The binder covered a surface of a bacterial DUF6036 domain-containing protein made up of an exposed β-strand, a neighbouring loop and parts of two helices.

Target sequence: MLAKDFSDMLCALNDAGVDYLVVGAFALAAHGNVRATGDIDIWVRPTPDNAQKVWNALEIFGAPRRGMSVEDFCNLDIVFQIGVAPFRIDLLTAIDGVEFPDAWQNRLETSFGEIDLAVIGRRELLVNKKASGRPKDLVDAAWLESQNG

Starting minibinder, 85 residues: MSDEEIKKELEKIKDKISEFFNIKVEPIGKGDKGGPKLRIKKTSSREIRKLAAEANRVSKKFKEDPKASRKEALKFIKEAKKKLQ

Computed backbone of the complex, before any changes:
Amino acid sequence: MLAKDFSDMLCALNDAGVDYLVVGAFALAAHGNVRATGDIDIWVRPTPDNAQKVWNALEIFGAPRRGMSVEDFCNLDIVFQIGVAPFRIDLLTAIDGVEFPDAWQNRLETSFGEIDLAVIGRRELLVNKKASGRPKDLVDAAWLESQNG
Amino acid sequence: MSDEEIKKELEKIKDKISEFFNIKVEPIGKGDKGGPKLRIKKTSSREIRKLAAEANRVSKKFKEDPKASRKEALKFIKEAKKKLQ
């Protein structure tokens, strides 16, 4: 079961028609890593049209938009963090090593419970983990490589 | 209350709800565009976030079809004012 805030955000993104890819720990879980849990990381397509849809999703979700602009969501320089541990949500405009259009082509469309979602594909997730390069990311990369046996 | 008064009350409620969010902006590195890479944090209780979502939903419905949504808007205004005391 997804945390209620995570499902609310995914529903809001879906309702607003946002192009997004779940990355990070929940992406590992979607690819079969049963121990991968944590905050949810959601990578949004950083284009003006999609930024407007993200803006609309924040309204549906209930995140106030004061002090921000629509253009913030097509700026590759930002991470929007919503909520607090242990139910933190990150909206990202960029990830290491991968461009959004390339990852979009190879996305996994799946569900957690009754919530449909798009997830970064296994190959692009591996590229991302190697590019990020922290010890935990390299452990994740090794796990991803072991699944092609 | 008139339609214009309802719209004003809904906007006041949205403004008051926004005061409960803690906003923090943190640099997290150098951006590809020559400026800092930034993290923008928005935190609140789950109850406040859900109230914000409901305020937004009710306000949108009222803007689109005031006649059909009038009773819901008035009920929400009364309940939200009570919660936000």

At the start, the binder's second strand ran along target residues D77 to G83. Its second helix lay across target D5, D8 and the stretch from E59 to G62, while binder F21 rested against P64 in the target loop. Nothing here was measured: the structures were computed, and each change in binding reflects how a structure prediction model rated that variant's interface.

## Step 1: I40→P

I40→P was predicted to destabilize the complex severely. In the binder's second strand, I40 had made backbone hydrogen bonds with target V79 and Q81 and leaned on F80. Proline has no amide hydrogen and fits poorly within a sheet, which probably explains why the variant could not be docked reliably.

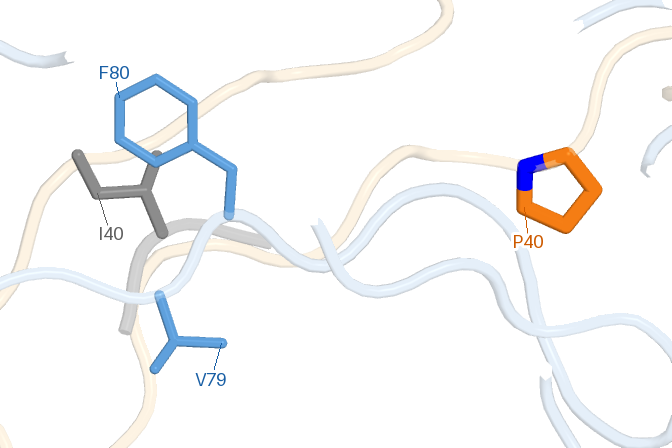
I40→P laid onto the earlier pose, with the old side chain in gray, the new one in orange and target V79 and F80 in blue. Only one of the repeated predictions is pictured each time, with dashes for its possible hydrogen bonds; only those that persist from model to model count as bonds in the text.

## Step 2: R49→K

Predicted affinity was far lower with R49→K, and the binder's placement became uncertain. From the second helix, R49 had formed salt bridges with target D5 and D8, lain against F61 and G62, and hydrogen-bonded to the F61 backbone. Lysine keeps the charge but presumably cannot span these partners as the broad guanidinium group does.

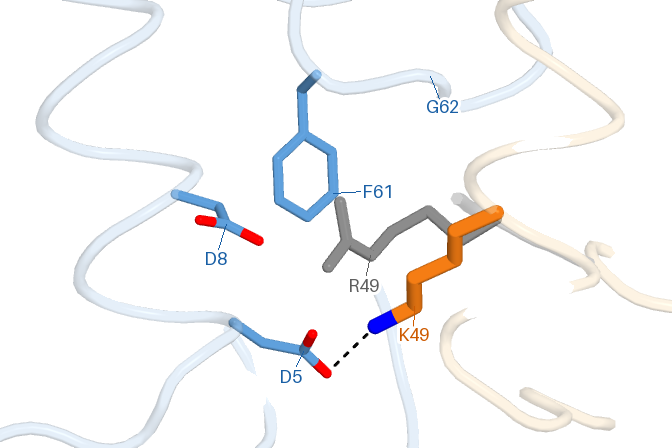
R49→K with target D5, D8, F61 and G62.

## Step 3: I40→K

I40→K sharply lowered predicted affinity, leaving no trustworthy binding mode. Unlike proline, lysine can make the backbone bonds to target V79 and Q81, so the side chain seems to matter too. A charge would be poorly accommodated beside the ring of target F80.

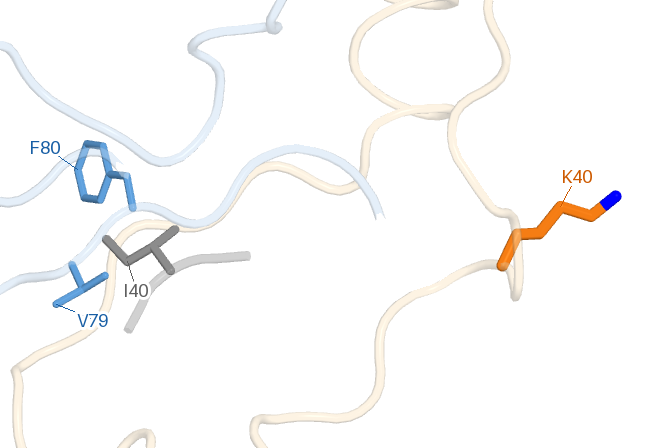
I40→K laid onto the earlier pose, beside target V79 and F80.

## Step 4: L38→G

The replacement L38→G was predicted to destabilize the complex. L38 had paired through its backbone with target D77 and V79, and the variant had no well-defined position. Glycine's flexibility may have made the strand harder to hold in register.

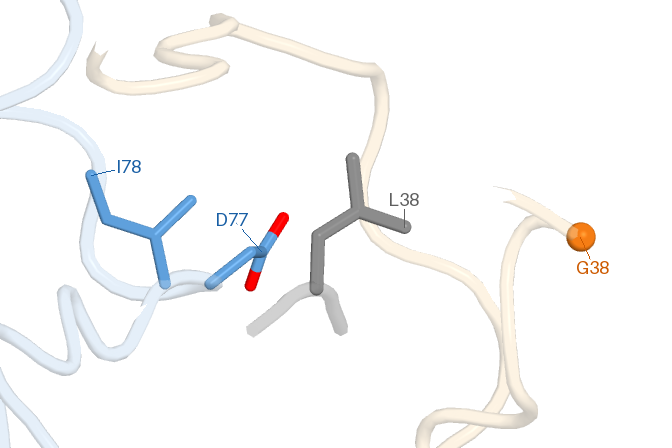
L38→G laid onto the earlier pose, near target D77 and I78.

## Step 5: R39→E

R39→E left predicted affinity about the same. The arginine had lain over target V79 and Q81, whereas glutamate found no lasting partner, and binder K37 also lost touch with target D77. Those contacts apparently contributed little. The starting design remained the current lead.

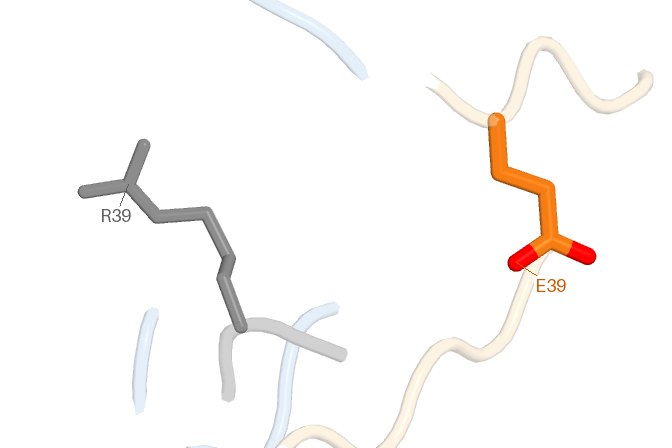
R39→E, with the old binder laid onto the new pose and no target residue close enough to draw.

## Step 6: N56→Q

With N56→Q, the complex was predicted to be much less stable. N56, on the second helix, had touched target E59 and hydrogen-bonded to its backbone. The variant could not be placed with confidence, but an extra methylene would plausibly carry the amide past that partner.

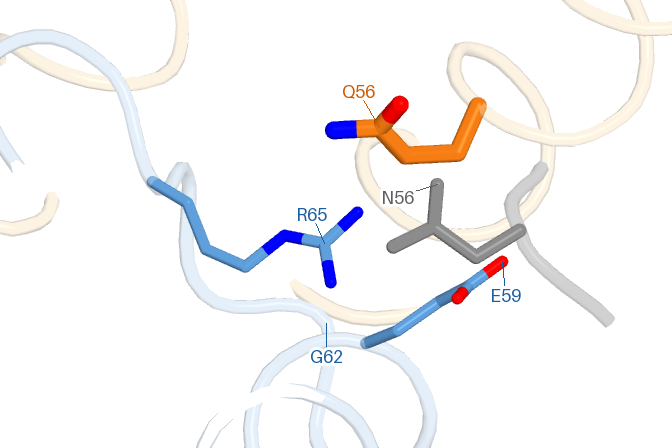
N56→Q with target E59, G62 and R65.

## Step 7: A52→M

Predicted affinity was higher with A52→M, which became the current lead. Both residues reached from the second helix to target G62. Glycine leaves its backbone exposed, and the longer side chain probably covered it more fully. Elsewhere, binder R39 slipped off target V79, and binder D32 came near the like-charged target D77.

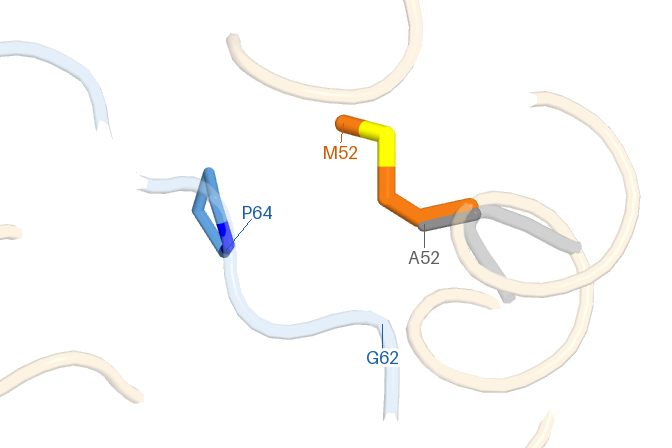
A52→M beside target G62 and P64.

## Step 8: K42→I

K42→I was predicted to stabilize the complex greatly. The lysine had hydrogen-bonded to the backbone of target P64 and R66 while contacting P64, M68 and F80. Isoleucine gave up those bonds, nestled among target P64, M68 and I82, and kept the strand pairing with Q81 and G83.

This largely nonpolar site likely suits a β-branched hydrocarbon, which favors strands and has no charge to bury. The gain came despite binder R46 losing its salt bridge to target D8, and I42 was carried forward.

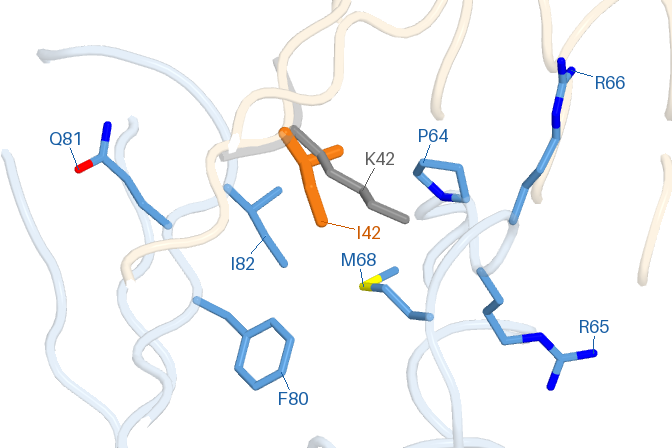
K42→I among target P64, R66, M68, F80 and I82.

## Step 9: R46→N

R46→N made little difference to predicted affinity and was not kept. The helical arginine had formed a salt bridge with target D5, which asparagine only grazed. That bridge seems dispensable, perhaps because binder R49 also engaged D5.

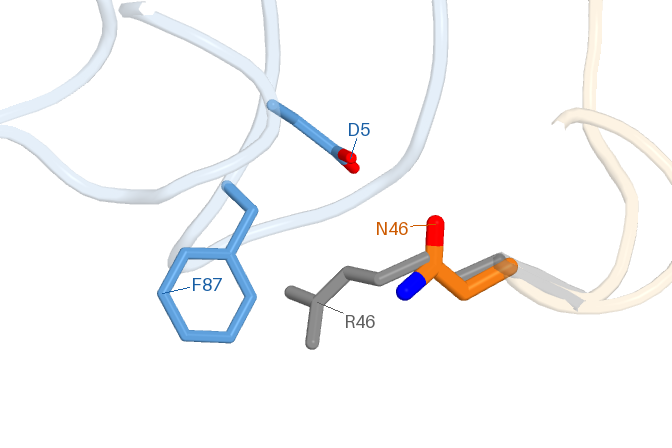
R46→N with target D5 and F87.

## Step 10: I23→K + I42→R

Together, I23→K + I42→R lowered predicted affinity. In the first strand, I23 had rested on target P64, but lysine merely brushed G67. R42 kept the strand pairing, contacted target P64 and F80 and bonded to the R66 backbone, but lost M68 and I82. Returning a charge to this site is a plausible cause, although the effects of the replacements cannot be separated.

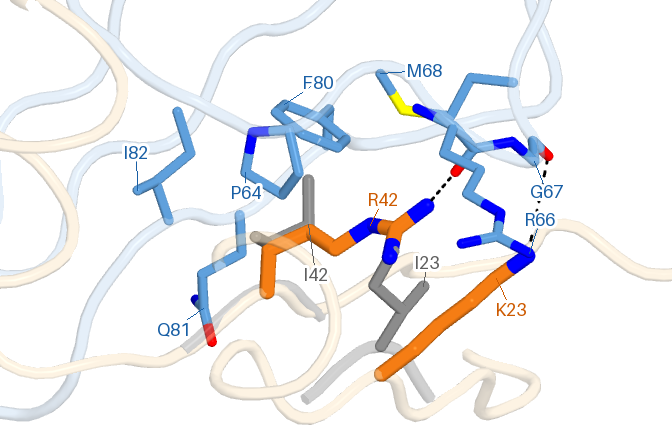
I23→K + I42→R with target P64, R66, G67, M68, F80 and I82.

## Step 11: M52→H

Predicted affinity held steady with M52→H. Histidine still covered target G62 and added a hydrogen bond to its backbone, with no evident benefit. Bulk beyond alanine's may be what this position needs. Methionine stayed in the current lead.

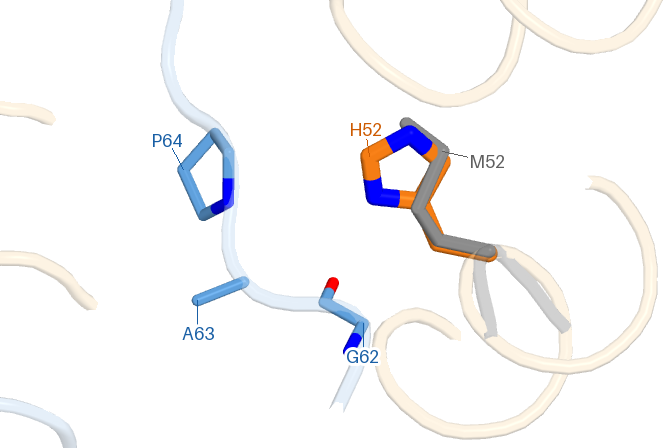
M52→H beside target G62, A63 and P64.

## Step 12: S18→L + D32→S

S18→L + D32→S was predicted to stabilize the complex, and both joined the current lead. On the first helix, S18 had scarcely reached target R66, whereas leucine lay against P64 and R66. In a binder loop, S32 kept the backbone hydrogen bond to target D77 and exchanged a like-charge encounter for further hydrogen bonding with it. Added nonpolar contact, relief of repulsion or both could account for the gain.

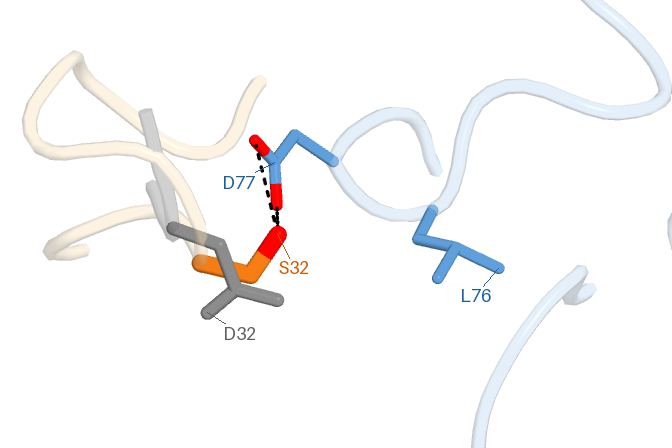
D32→S with target L76 and D77.

## Step 13: F21→L

F21→L gave lower predicted affinity. This loop position still touched target P64, but binder I23 lost its contact with that proline. Binder T43 also shifted from target G83 to V84, and binder R46 met target K4. Aromatic rings stack well on proline, and leucine may have been a poorer cover.

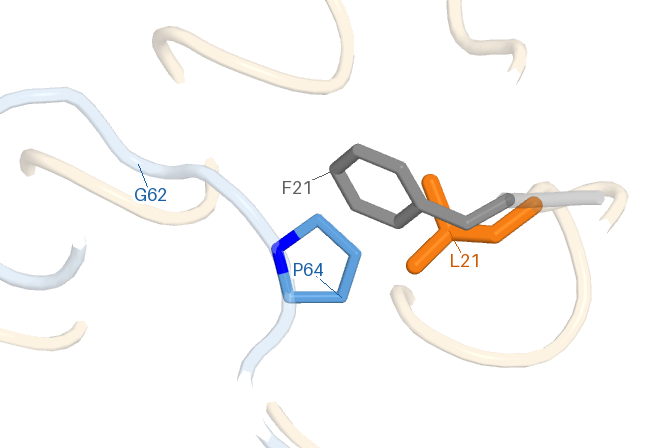
F21→L near target G62 and P64.

## Step 14: L18→F

The predicted stability of the complex hardly moved with L18→F. Phenylalanine met the same target residues as leucine, P64 and R66, so the larger ring apparently found nothing more to grip.

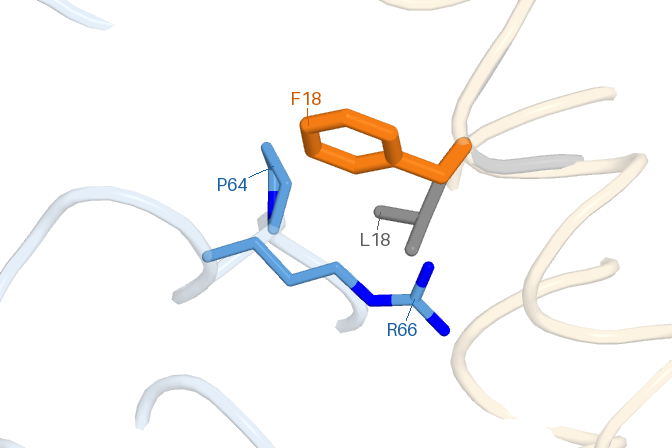
L18→F against target P64 and R66.

## Step 15: L18→Y

L18→Y was likewise neutral for predicted affinity. Tyrosine also sat on target P64 and R66, suggesting that various sizeable side chains with a nonpolar face can serve here. Leucine was retained.

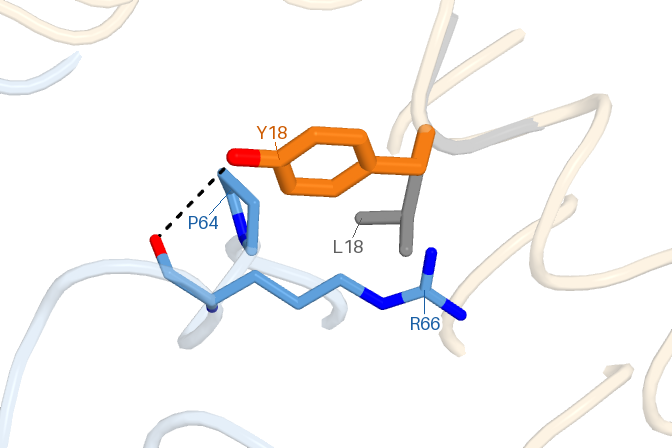
L18→Y against target P64 and R66.

## Step 16: I23→F + P36→Y

With I23→F + P36→Y, predicted affinity was essentially unchanged, and neither was adopted. F23 stayed on target P64 and traded M68 for R66, while Y36, like the proline, only skimmed target D77. Binder I40 picked up target M68 as binder I42 lost target I82, so the packing seems to have been redistributed without net gain.

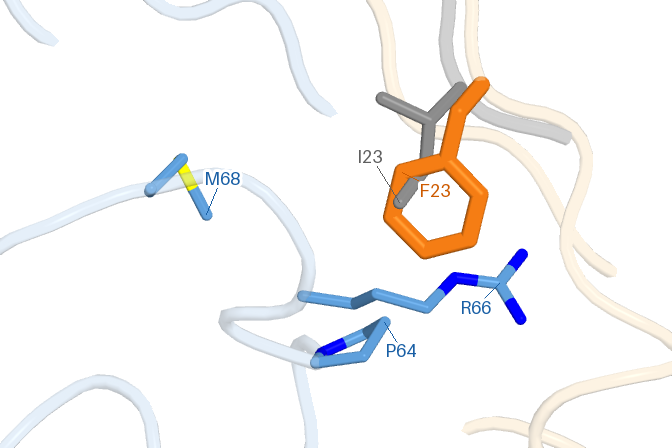
I23→F with target P64, R66 and M68.

## Step 17: I23→L + N56→K

I23→L + N56→K was predicted to destabilize the complex strongly. L23 left target P64 and made only glancing contact from R66 to M68. K56 gained a salt bridge with target E59 and a hydrogen bond to the A63 backbone, but lost the bond to the E59 backbone. Among other shifts, binder K41 and T43 came off target Q81 and G83, respectively. Either replacement could be responsible, though step 6 had shown position 56 to be sensitive.

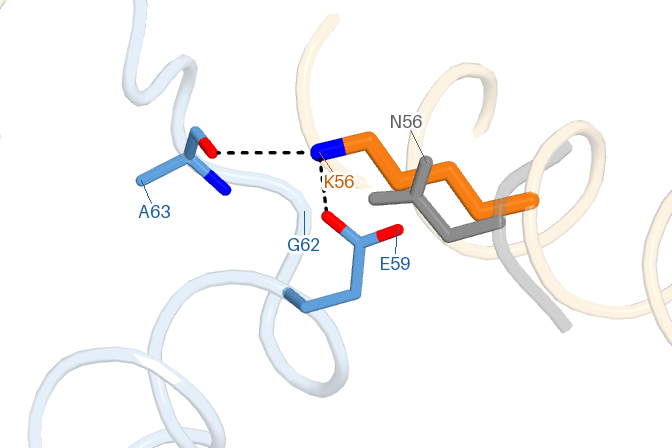
N56→K with target E59, G62 and A63.

## Step 18: N56→T

Predicted affinity fell with N56→T. Threonine still touched target E59 but no longer hydrogen-bonded to its backbone. Taken with the glutamine and lysine variants, this suggests that asparagine has the particular reach and geometry that the bond requires.

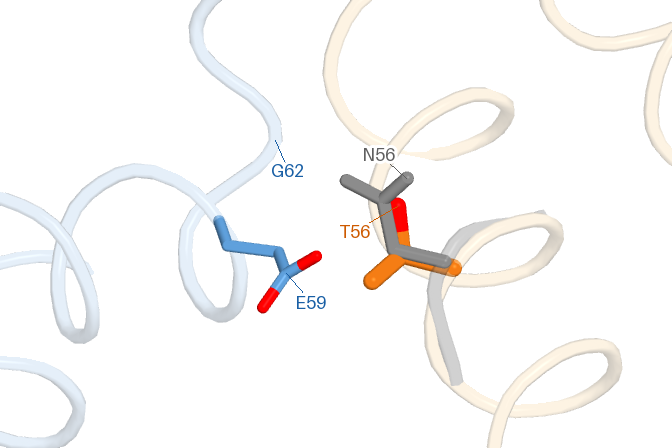
N56→T beside target E59 and G62.

## Step 19: A53→L

A53→L was predicted to make the complex less stable. On the second helix, alanine had sat at the edge of contact with target E59 to G62, and leucine pressed on F61. Binder R39 also came near the like-charged target R88. Crowding may have shifted the binder, but the contacts do not settle the cause.

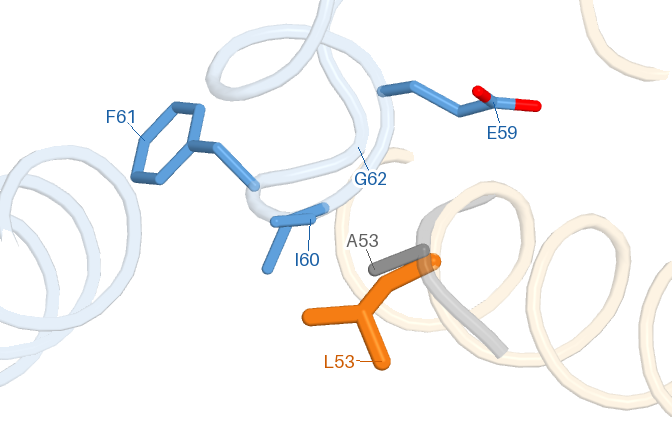
A53→L with target E59, I60, F61 and G62.

## The resulting design

The best design was the one from step 12, carrying S18→L + D32→S + K42→I + A52→M. Its predicted affinity was far higher than that of the start, and its interface was modelled with confidence.

Final sequence: MSDEEIKKELEKIKDKILEFFNIKVEPIGKGSKGGPKLRIKITSSREIRKLMAEANRVSKKFKEDPKASRKEALKFIKEAKKKLQ

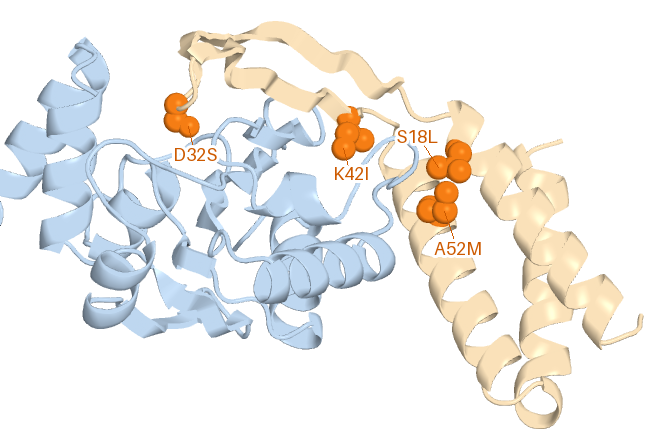
The whole final complex, with the target in pale blue, the binder in pale orange and side chains that differ from the start as orange spheres.

## What this target wants from a binder

The predictions favor a regular binder strand, through positions 38, 40 and 42, paired with target D77 to G83. Isoleucine suited both 40 and 42, and the nonpolar residue at 42 gave the largest predicted gain. Around target P64, they favor phenylalanine at binder position 21, with leucine or an aromatic residue equally acceptable at 18. Serine at 32 suited the neighbourhood of target D77, although it was only tested together with L18.

On the binder's second helix, they favor arginine at 49 for target D5, D8 and F61, asparagine at 56 for the target E59 backbone, and a larger residue such as methionine or histidine at 52 over target G62. Binder positions 39 and 46 tolerated the replacements tried. The predictions argue against proline at 40, glycine at 38, positive charge at 40 or 42, extra bulk at 53, and even conservative replacements at 49 and 56.